The binder covers a mixed surface on its target, an ATP-dependent RNA helicase sequence from Methylobacteriaceae that may represent a single domain. The patch includes a strand bearing acidic and hydrophobic side chains, a heavily charged loop, a tryptophan on a small helix and a greasy stretch near the N-terminus.

Target sequence: MPSFMNTLGAVSRRGQWRFRHVFRSADERGRLDITDAGLIDFSTCSEVAIEVTPRAPHRGCWSGREPVPVLAASLASGTLVVSNPGLVEAVFPAGSLFDVPPGLYDVRVLVTIGPETEEVFCEPVEFA

The minibinder has 85 residues and meets this surface with three strands and a helix.

Starting sequence: MRYTVEVRVKRLAPRYFRVRARAVDERGREFELIYLFQSDDPDEFNERAARNVTRDFLEEISGRRVPREAMDGVPLNGRFTKVID

Modelled complex:
């Protein structure tokens, strides 16, 4: 069962941070398909991007989030790598978080398929 | 504990659909699920999958069992409230 609370944990603001996630299909019971066939194929996406935004505490409406990202990576900028199937990685070098205040943030992965951009991952991270 | 839950189901590509669920408990704690499914199956199957993962999500955040019947009639592109003891 995947955790819905905090899968990324805490990240030091002083060092390098590697985002690494293997995207897998769930089955109809909500279990991740751990076979090779369950790995998500991003080959139909024209863009895959990461945006890290401040977490809006105490908001009752999730659709109201639009702050400027404090960190970003993408295929277009060459700062994000997709290893199909399933693997998305981005490395944020030491110093990338220097001006980012400590606290809770949302790490979002966005994919562009045809004319639409869709969020396919959103997990909290703590920068310490 | 009372949860306000919002579920959205969207087909992103011919073989992929996404279930997105958000929940807020009565104390204001927020929870989110985003699952991707590889499925060529009809919408009926996708709806069943969405109900199952939403139920599992509610079990995870509440720490309680949620019977399958509790998901009957729950909207799959809408908002509902559920009390889980």

Each round mutates the incumbent, the best binder so far, and compares the variant with it. All structures and outcomes are computed, and none has been confirmed by experiment.

## Round 1: Position 56

Mutating aspartate 56 to arginine improves predicted binding. On the binder's helix, the aspartate forms a salt bridge with target Arg31. The arginine instead hydrogen-bonds to the backbone of target Arg29 and lies against Gly30 and Arg31. These contacts apparently outweigh having like charges close together, and the variant becomes the incumbent.

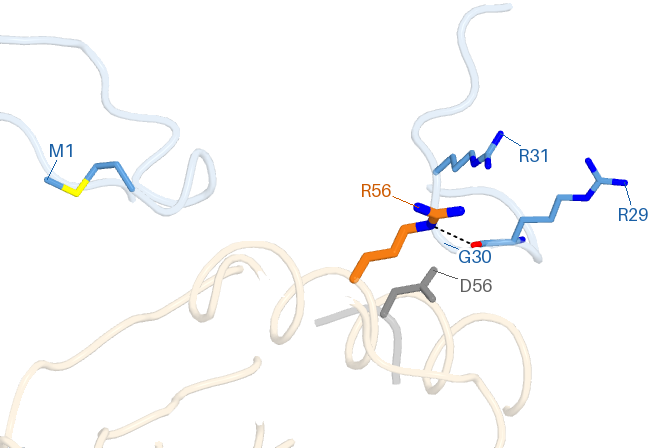
Aspartate 56 to arginine near target Arg29, Gly30 and Arg31, with the old side chain gray, the new one orange and target residues blue. The close-ups each come from a single predicted structure, whose polar contacts are dashed; some don't hold up in repeat predictions, and the text doesn't count them.

## Round 2: Positions 38 and 56

In the modelled complex, glutamine 38 to isoleucine with arginine 56 to tyrosine binds far less favorably than the incumbent. No reliable pose emerges. Gln38, on the binder's third strand, hydrogen-bonds to the backbone of target Ala37, which an isoleucine side chain cannot do. The loop-gripping arginine goes too, so either mutation could be responsible.

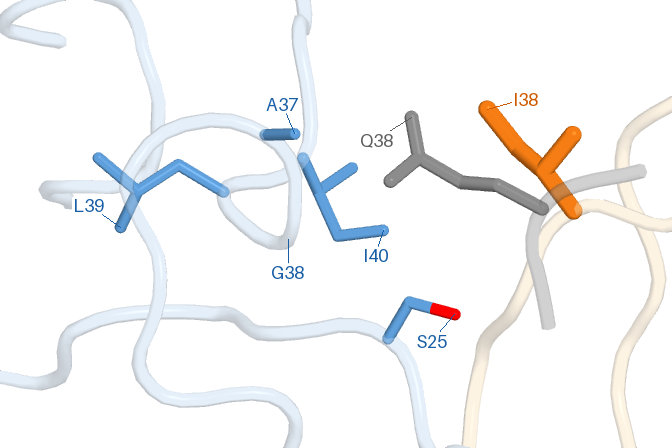
Glutamine 38 to isoleucine, overlaid on the incumbent's pose near target Ser25, Ala37 and Ile40.

## Round 3: Position 16

With tyrosine 16 to glutamate, the predicted bond with the target is far weaker than the incumbent's. The tyrosine, on the second strand, rests against target Ile40, while the variant cannot be placed with confidence. A carboxylate is probably a poor partner for that hydrophobic side chain, especially with target Asp41 next door.

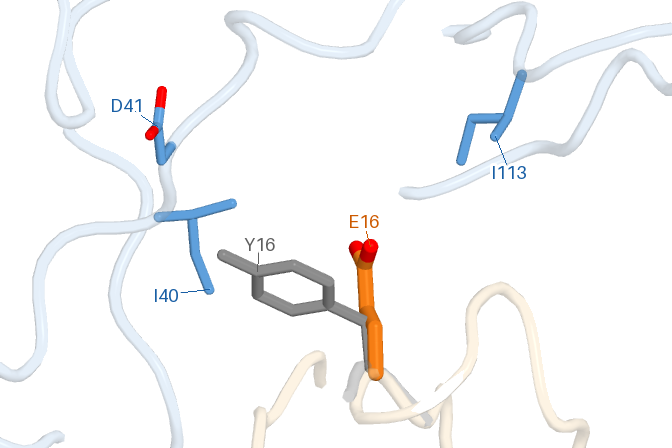
Tyrosine 16 to glutamate, overlaid on the incumbent's pose near target Ile40, Asp41 and Ile113.

## Round 4: Positions 22 and 38

Arginine 22 to tryptophan plus glutamine 38 to leucine severely impairs predicted binding. The binder's placement becomes uncertain. Second-strand Arg22 sits near target Arg108, so removing its charge might have helped. As in round 2, however, a hydrophobic residue replaces the hydrogen-bonding Gln38, making that loss a suspect, though neither round isolates it.

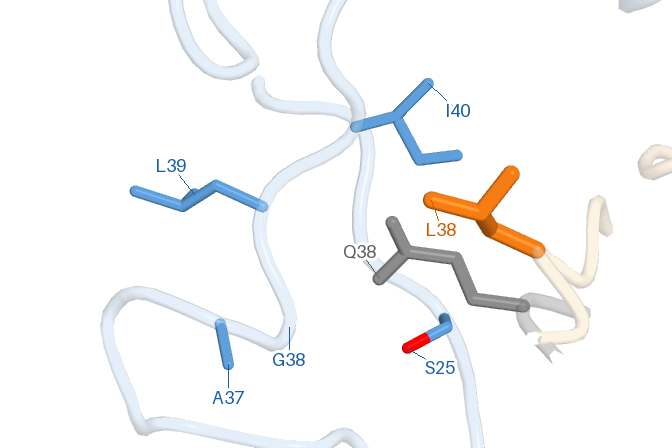
Glutamine 38 to leucine near target Ser25, Ala37 and Ile40.

## Round 5: Positions 49 and 84

In the modelled complex, alanine 49 to isoleucine with isoleucine 84 to valine binds about as favorably as the incumbent. Helix position 49 touches target Glu28 with either side chain, and position 84, on the fourth strand, has no lasting contact in either form. Neither mutation is carried forward from this round.

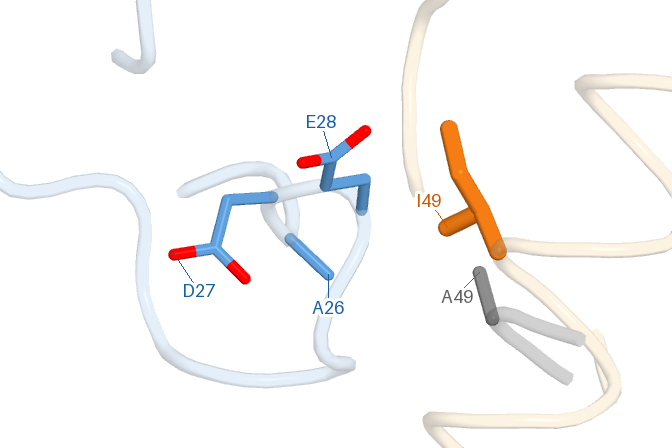
Alanine 49 to isoleucine beside target Ala26, Asp27 and Glu28.

## Round 6: Position 20

With arginine 20 to tyrosine, the computed bond with the target is much weaker. This second-strand arginine forms a salt bridge with target Glu119, whereas tyrosine only grazes target Trp62. The charge pair seems important: binder Gln38 gains hydrogen bonds to the target backbone, yet these do not make up the loss.

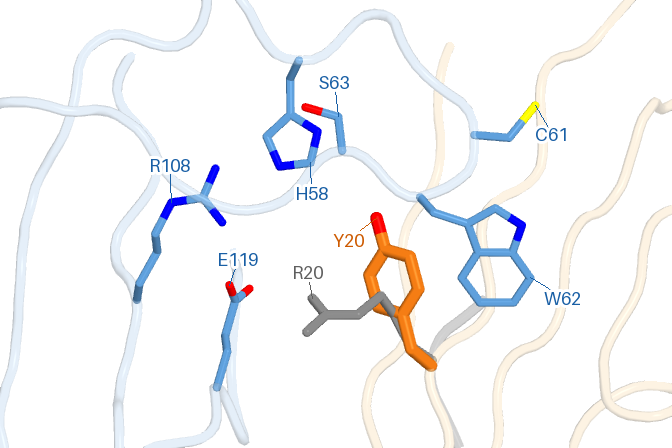
Arginine 20 to tyrosine among target Trp62, Arg108 and Glu119.

## Round 7: Position 6

Glutamate 6 to glutamine leaves predicted binding essentially unchanged. In this comparison, neither side chain reaches the target consistently from the first strand, which probably explains why removing the charge matters so little. The incumbent keeps its glutamate.

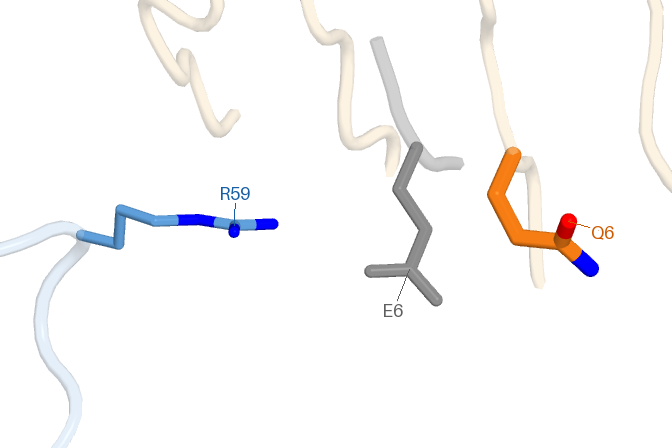
Glutamate 6 to glutamine, shown with target Arg59.

## Round 8: Positions 32 and 36

The variant carrying glutamate 32 to methionine and leucine 36 to asparagine is predicted to bind far less favorably. It finds no dependable pose. On the incumbent's third strand, Glu32 touches target Cys122, while Leu36 nestles against target Ile40 and Val120 and pairs its backbone with Ala26. A polar amide in that hydrophobic spot is a plausible cause, though the methionine may contribute.

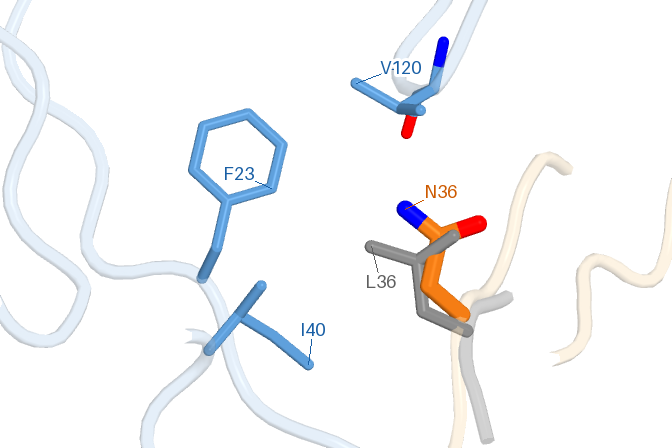
Leucine 36 to asparagine, overlaid on the incumbent's pose near target Phe23, Ile40 and Val120.

## Round 9: Position 18

With arginine 18 to alanine, the bond with the target is predicted to be weaker. From the second strand, the arginine makes a salt bridge with target Glu118 and a hydrogen bond to the backbone of Glu119. Alanine can do neither and merely brushes Glu118, which likely accounts for the decline.

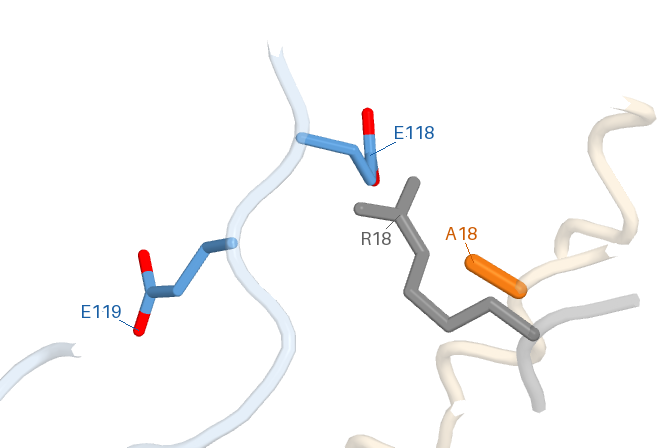
Arginine 18 to alanine beside target Glu118 and Glu119.

## Round 10: Positions 33 and 56

Leucine 33 to isoleucine with arginine 56 to lysine leaves modelled binding about the same. Third-strand position 33 still meets target Phe4. Lysine only skims target Phe4, Arg29 and Gly30 and lacks the arginine's hydrogen bond, so round 1's gain may owe something simply to replacing aspartate with a long, positive side chain. The incumbent stays.

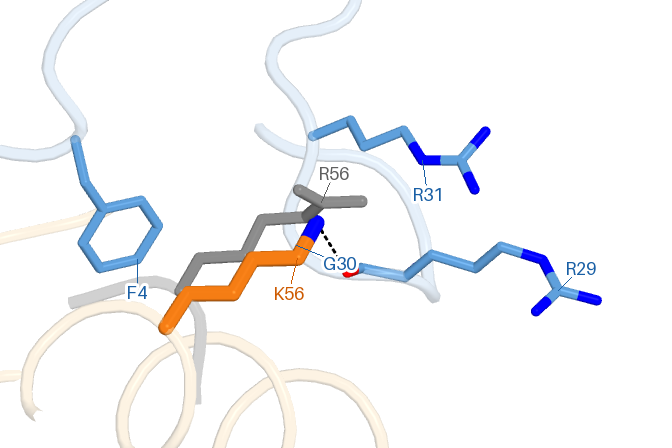
Arginine 56 to lysine near target Phe4, Arg29, Gly30 and Arg31.

## Round 11: Positions 30 and 35

Glutamate 30 to valine with tyrosine 35 to glutamine is predicted to bind the target more favorably than the incumbent. Both lie on the third strand. Gln35 preserves the tyrosine's packing against target Phe4 and Ala26 and adds a hydrogen bond to the backbone of Arg24. Binder Val30 gives up hydrogen bonds with target Arg55 and Arg59 and only lightly meets Pro57 and His58. The glutamine's new bond is an appealing explanation, but the two effects cannot be separated. Both mutations are carried forward.

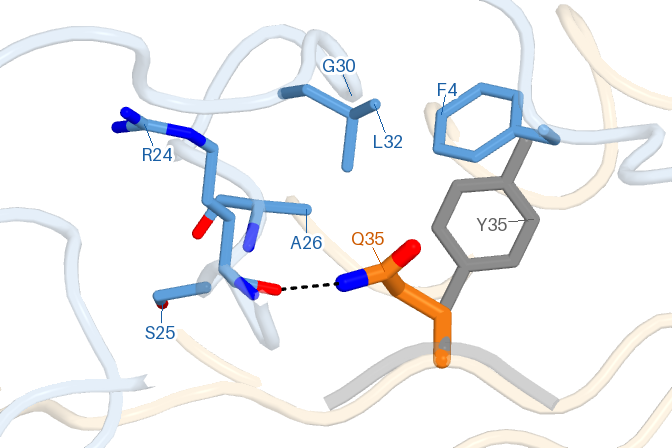
Tyrosine 35 to glutamine near target Phe4, Arg24 and Ala26.

## Round 12: Positions 12 and 60

With leucine 12 to arginine and glutamate 60 to glycine, the expected bond with the target is far weaker. First-strand Arg12 gains salt bridges to target Glu116 and Glu118. On the helix, however, glycine erases Glu60's hydrogen bonds and packing with target Ser3, Phe4 and Met5. That loss, perhaps with glycine's tendency to loosen helices, is the likelier cause.

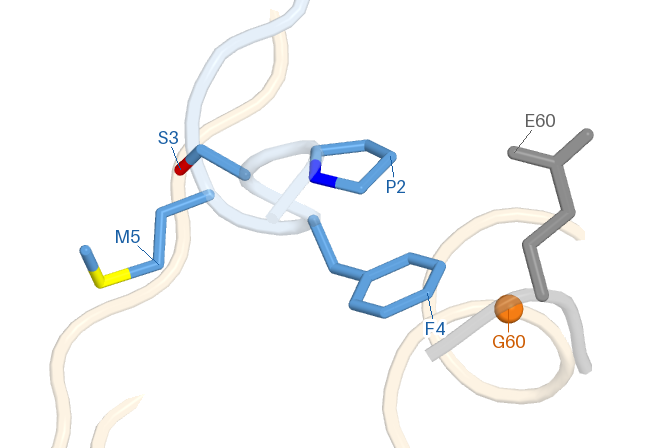
Glutamate 60 to glycine beside target Ser3, Phe4 and Met5.

## Round 13: Positions 53 and 68

Valine 53 to histidine with arginine 68 to tryptophan impairs predicted binding. The helix valine fits against target Phe4 and Gly30, and the loop arginine lies near target Arg29. Neither replacement holds a contact, and the binder shifts position. Histidine may be too bulky or polar for the valine's niche, although the tryptophan cannot be ruled out.

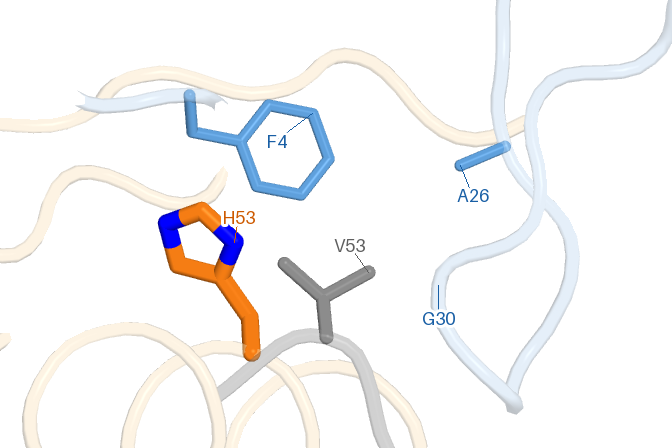
Valine 53 to histidine near target Phe4, Ala26 and Gly30.

## Round 14: Positions 6 and 18

Modelled with the target, glutamate 6 to aspartate plus arginine 18 to glutamine binds about as favorably as the incumbent. Either acid at position 6 touches target Trp62. Gln18 loses the salt bridge with target Glu118 but retains the hydrogen bond to the backbone of Glu119. Since alanine loses both and fares worse, that hydrogen bond may matter more than the charge. Neither mutation is kept.

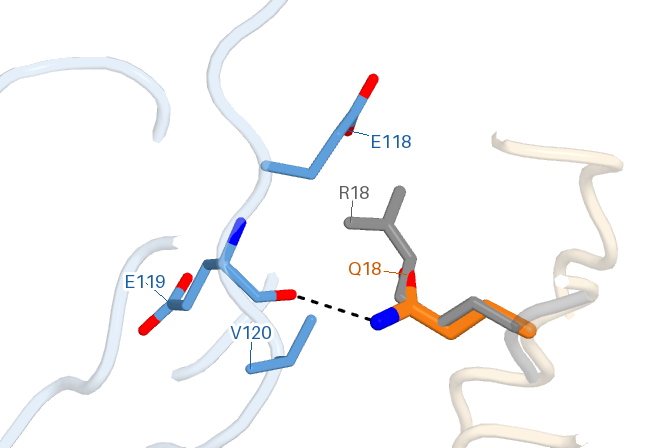
Arginine 18 to glutamine beside target Glu118, Glu119 and Val120.

## Round 15: Positions 41 and 49

With aspartate 41 to lysine and alanine 49 to isoleucine, the predicted bond with the target is stronger. The aspartate, in a binder loop, has no persistent contact, while lysine just reaches target Glu28. Ile49 leans on that glutamate as alanine did. Because Ile49 brings no gain in round 5, the charge reversal near an acidic loop may be what helps, though the background differs. Both mutations join the incumbent.

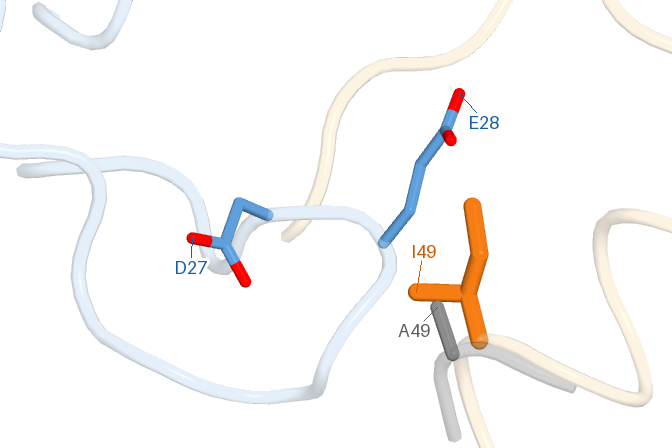
Alanine 49 to isoleucine beside target Asp27 and Glu28.

## Round 16: Positions 22 and 35

Arginine 22 to tyrosine with glutamine 35 to methionine impairs computed binding. Position 22 trades its contact with target Trp62 for one with Arg59. Methionine still touches target Ala26 and reaches Leu32, but loses Phe4 and the hydrogen bond to the backbone of Arg24. This fits a useful role for the glutamine's amide without proving it.

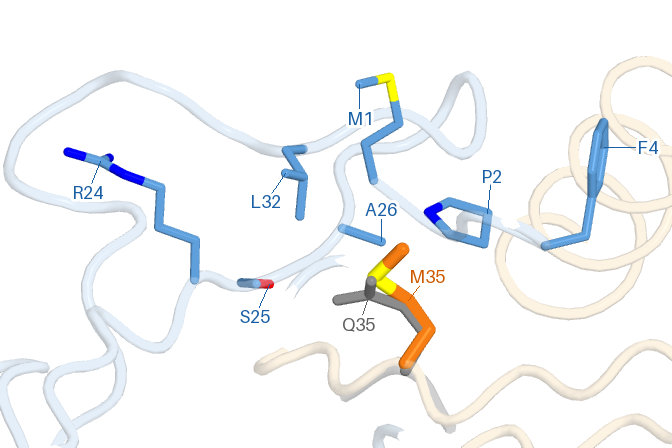
Glutamine 35 to methionine near target Phe4, Arg24, Ala26 and Leu32.

## Round 17: Position 37

In the computed complex, phenylalanine 37 to leucine binds about as favorably as the incumbent. Both side chains reach from the third strand to target Ala26, suggesting that this small hydrophobic contact needs no aromatic ring. The phenylalanine stays.

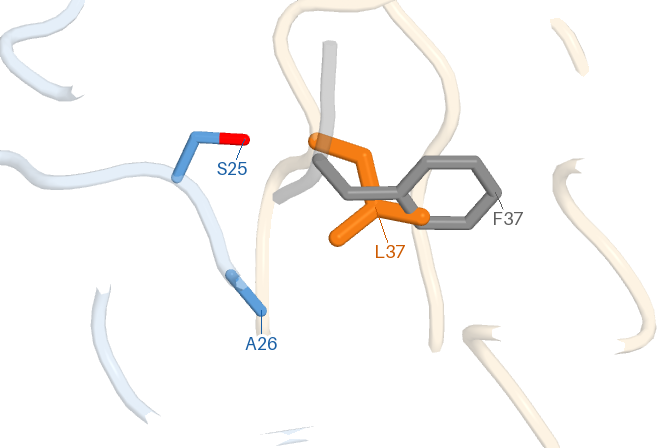
Phenylalanine 37 to leucine beside target Ser25 and Ala26.

## Round 18: Position 56

With arginine 56 to proline, the modelled bond with the target is far weaker. Proline keeps the contact with target Phe4 but loses those with Arg29, Gly30 and Arg31. Since lysine is tolerated with only faint contacts, much of the damage probably comes from proline disturbing the binder's helix, as it has no backbone NH to donate.

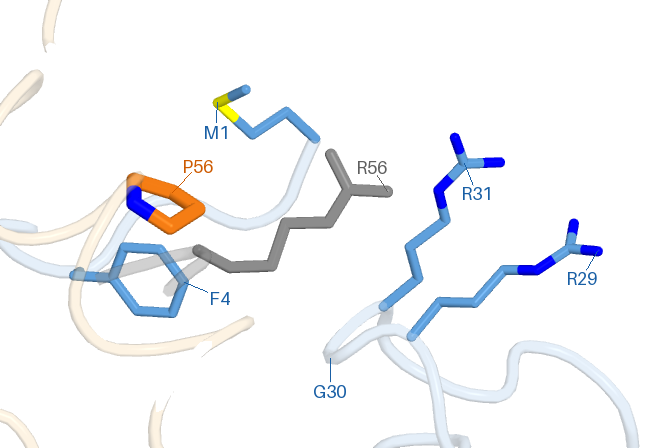
Arginine 56 to proline near target Phe4, Arg29, Gly30 and Arg31.

## Round 19: Positions 36 and 45

Leucine 36 to arginine with phenylalanine 45 to valine greatly impairs predicted binding. No trustworthy pose results. Arginine puts a charge where leucine meets target Ile40 and Val120, and valine shrinks a helix side chain that rests on target Glu28. As in round 8, a polar residue at position 36 looks costly, but it is never tested alone.

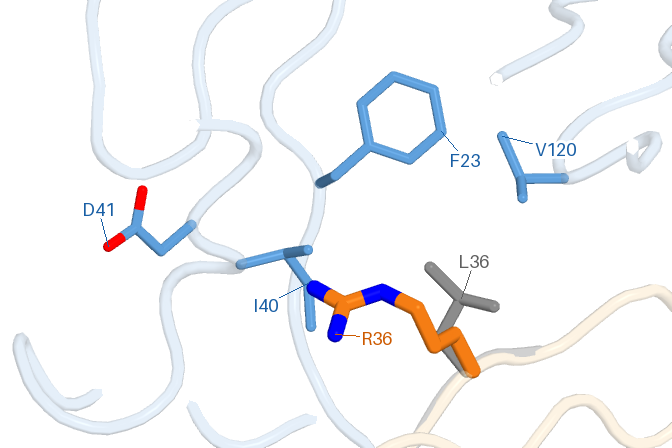
Leucine 36 to arginine, overlaid on the incumbent's pose near target Phe23, Ile40 and Val120.

## What the target wants

The best design is the round 15 variant, which is predicted to bind far better than the start and has a confidently modelled interface. It carries glutamate 30 to valine, tyrosine 35 to glutamine, aspartate 41 to lysine, alanine 49 to isoleucine and aspartate 56 to arginine.

Final sequence: MRYTVEVRVKRLAPRYFRVRARAVDERGRVFELIQLFQSDKPDEFNERIARNVTRRFLEEISGRRVPREAMDGVPLNGRFTKVID

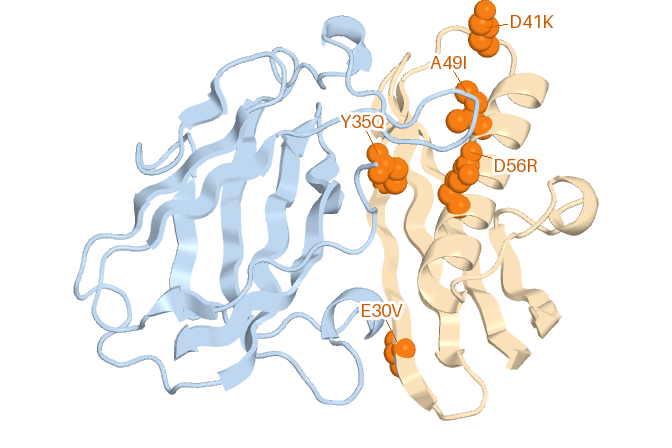
The final complex, with the target pale blue, the binder pale orange and side chains that differ from the start as orange spheres.

The predictions favor hydrophobic cover for target Ile40, Val120 and Phe4, supplied by binder Tyr16, Leu33, Ile34 and Leu36. Around it, they favor side chains that hydrogen-bond to the target's backbone: glutamine at 35 and 38, arginine or glutamine at 18, and glutamate at 60. They also prefer arginine at 20, opposite target Glu119, a long positive residue at 56 and possibly lysine at 41. Several of these preferences rest on paired mutations and remain inferences.

Conservative swaps at binder positions 6, 33, 37 and 84 appear tolerated. The models argue against an acid at 16, alanine at 18, tyrosine at 20 and proline at 56 and, less directly, against polar residues at 36, hydrophobic ones at 38, histidine at 53 and glycine at 60.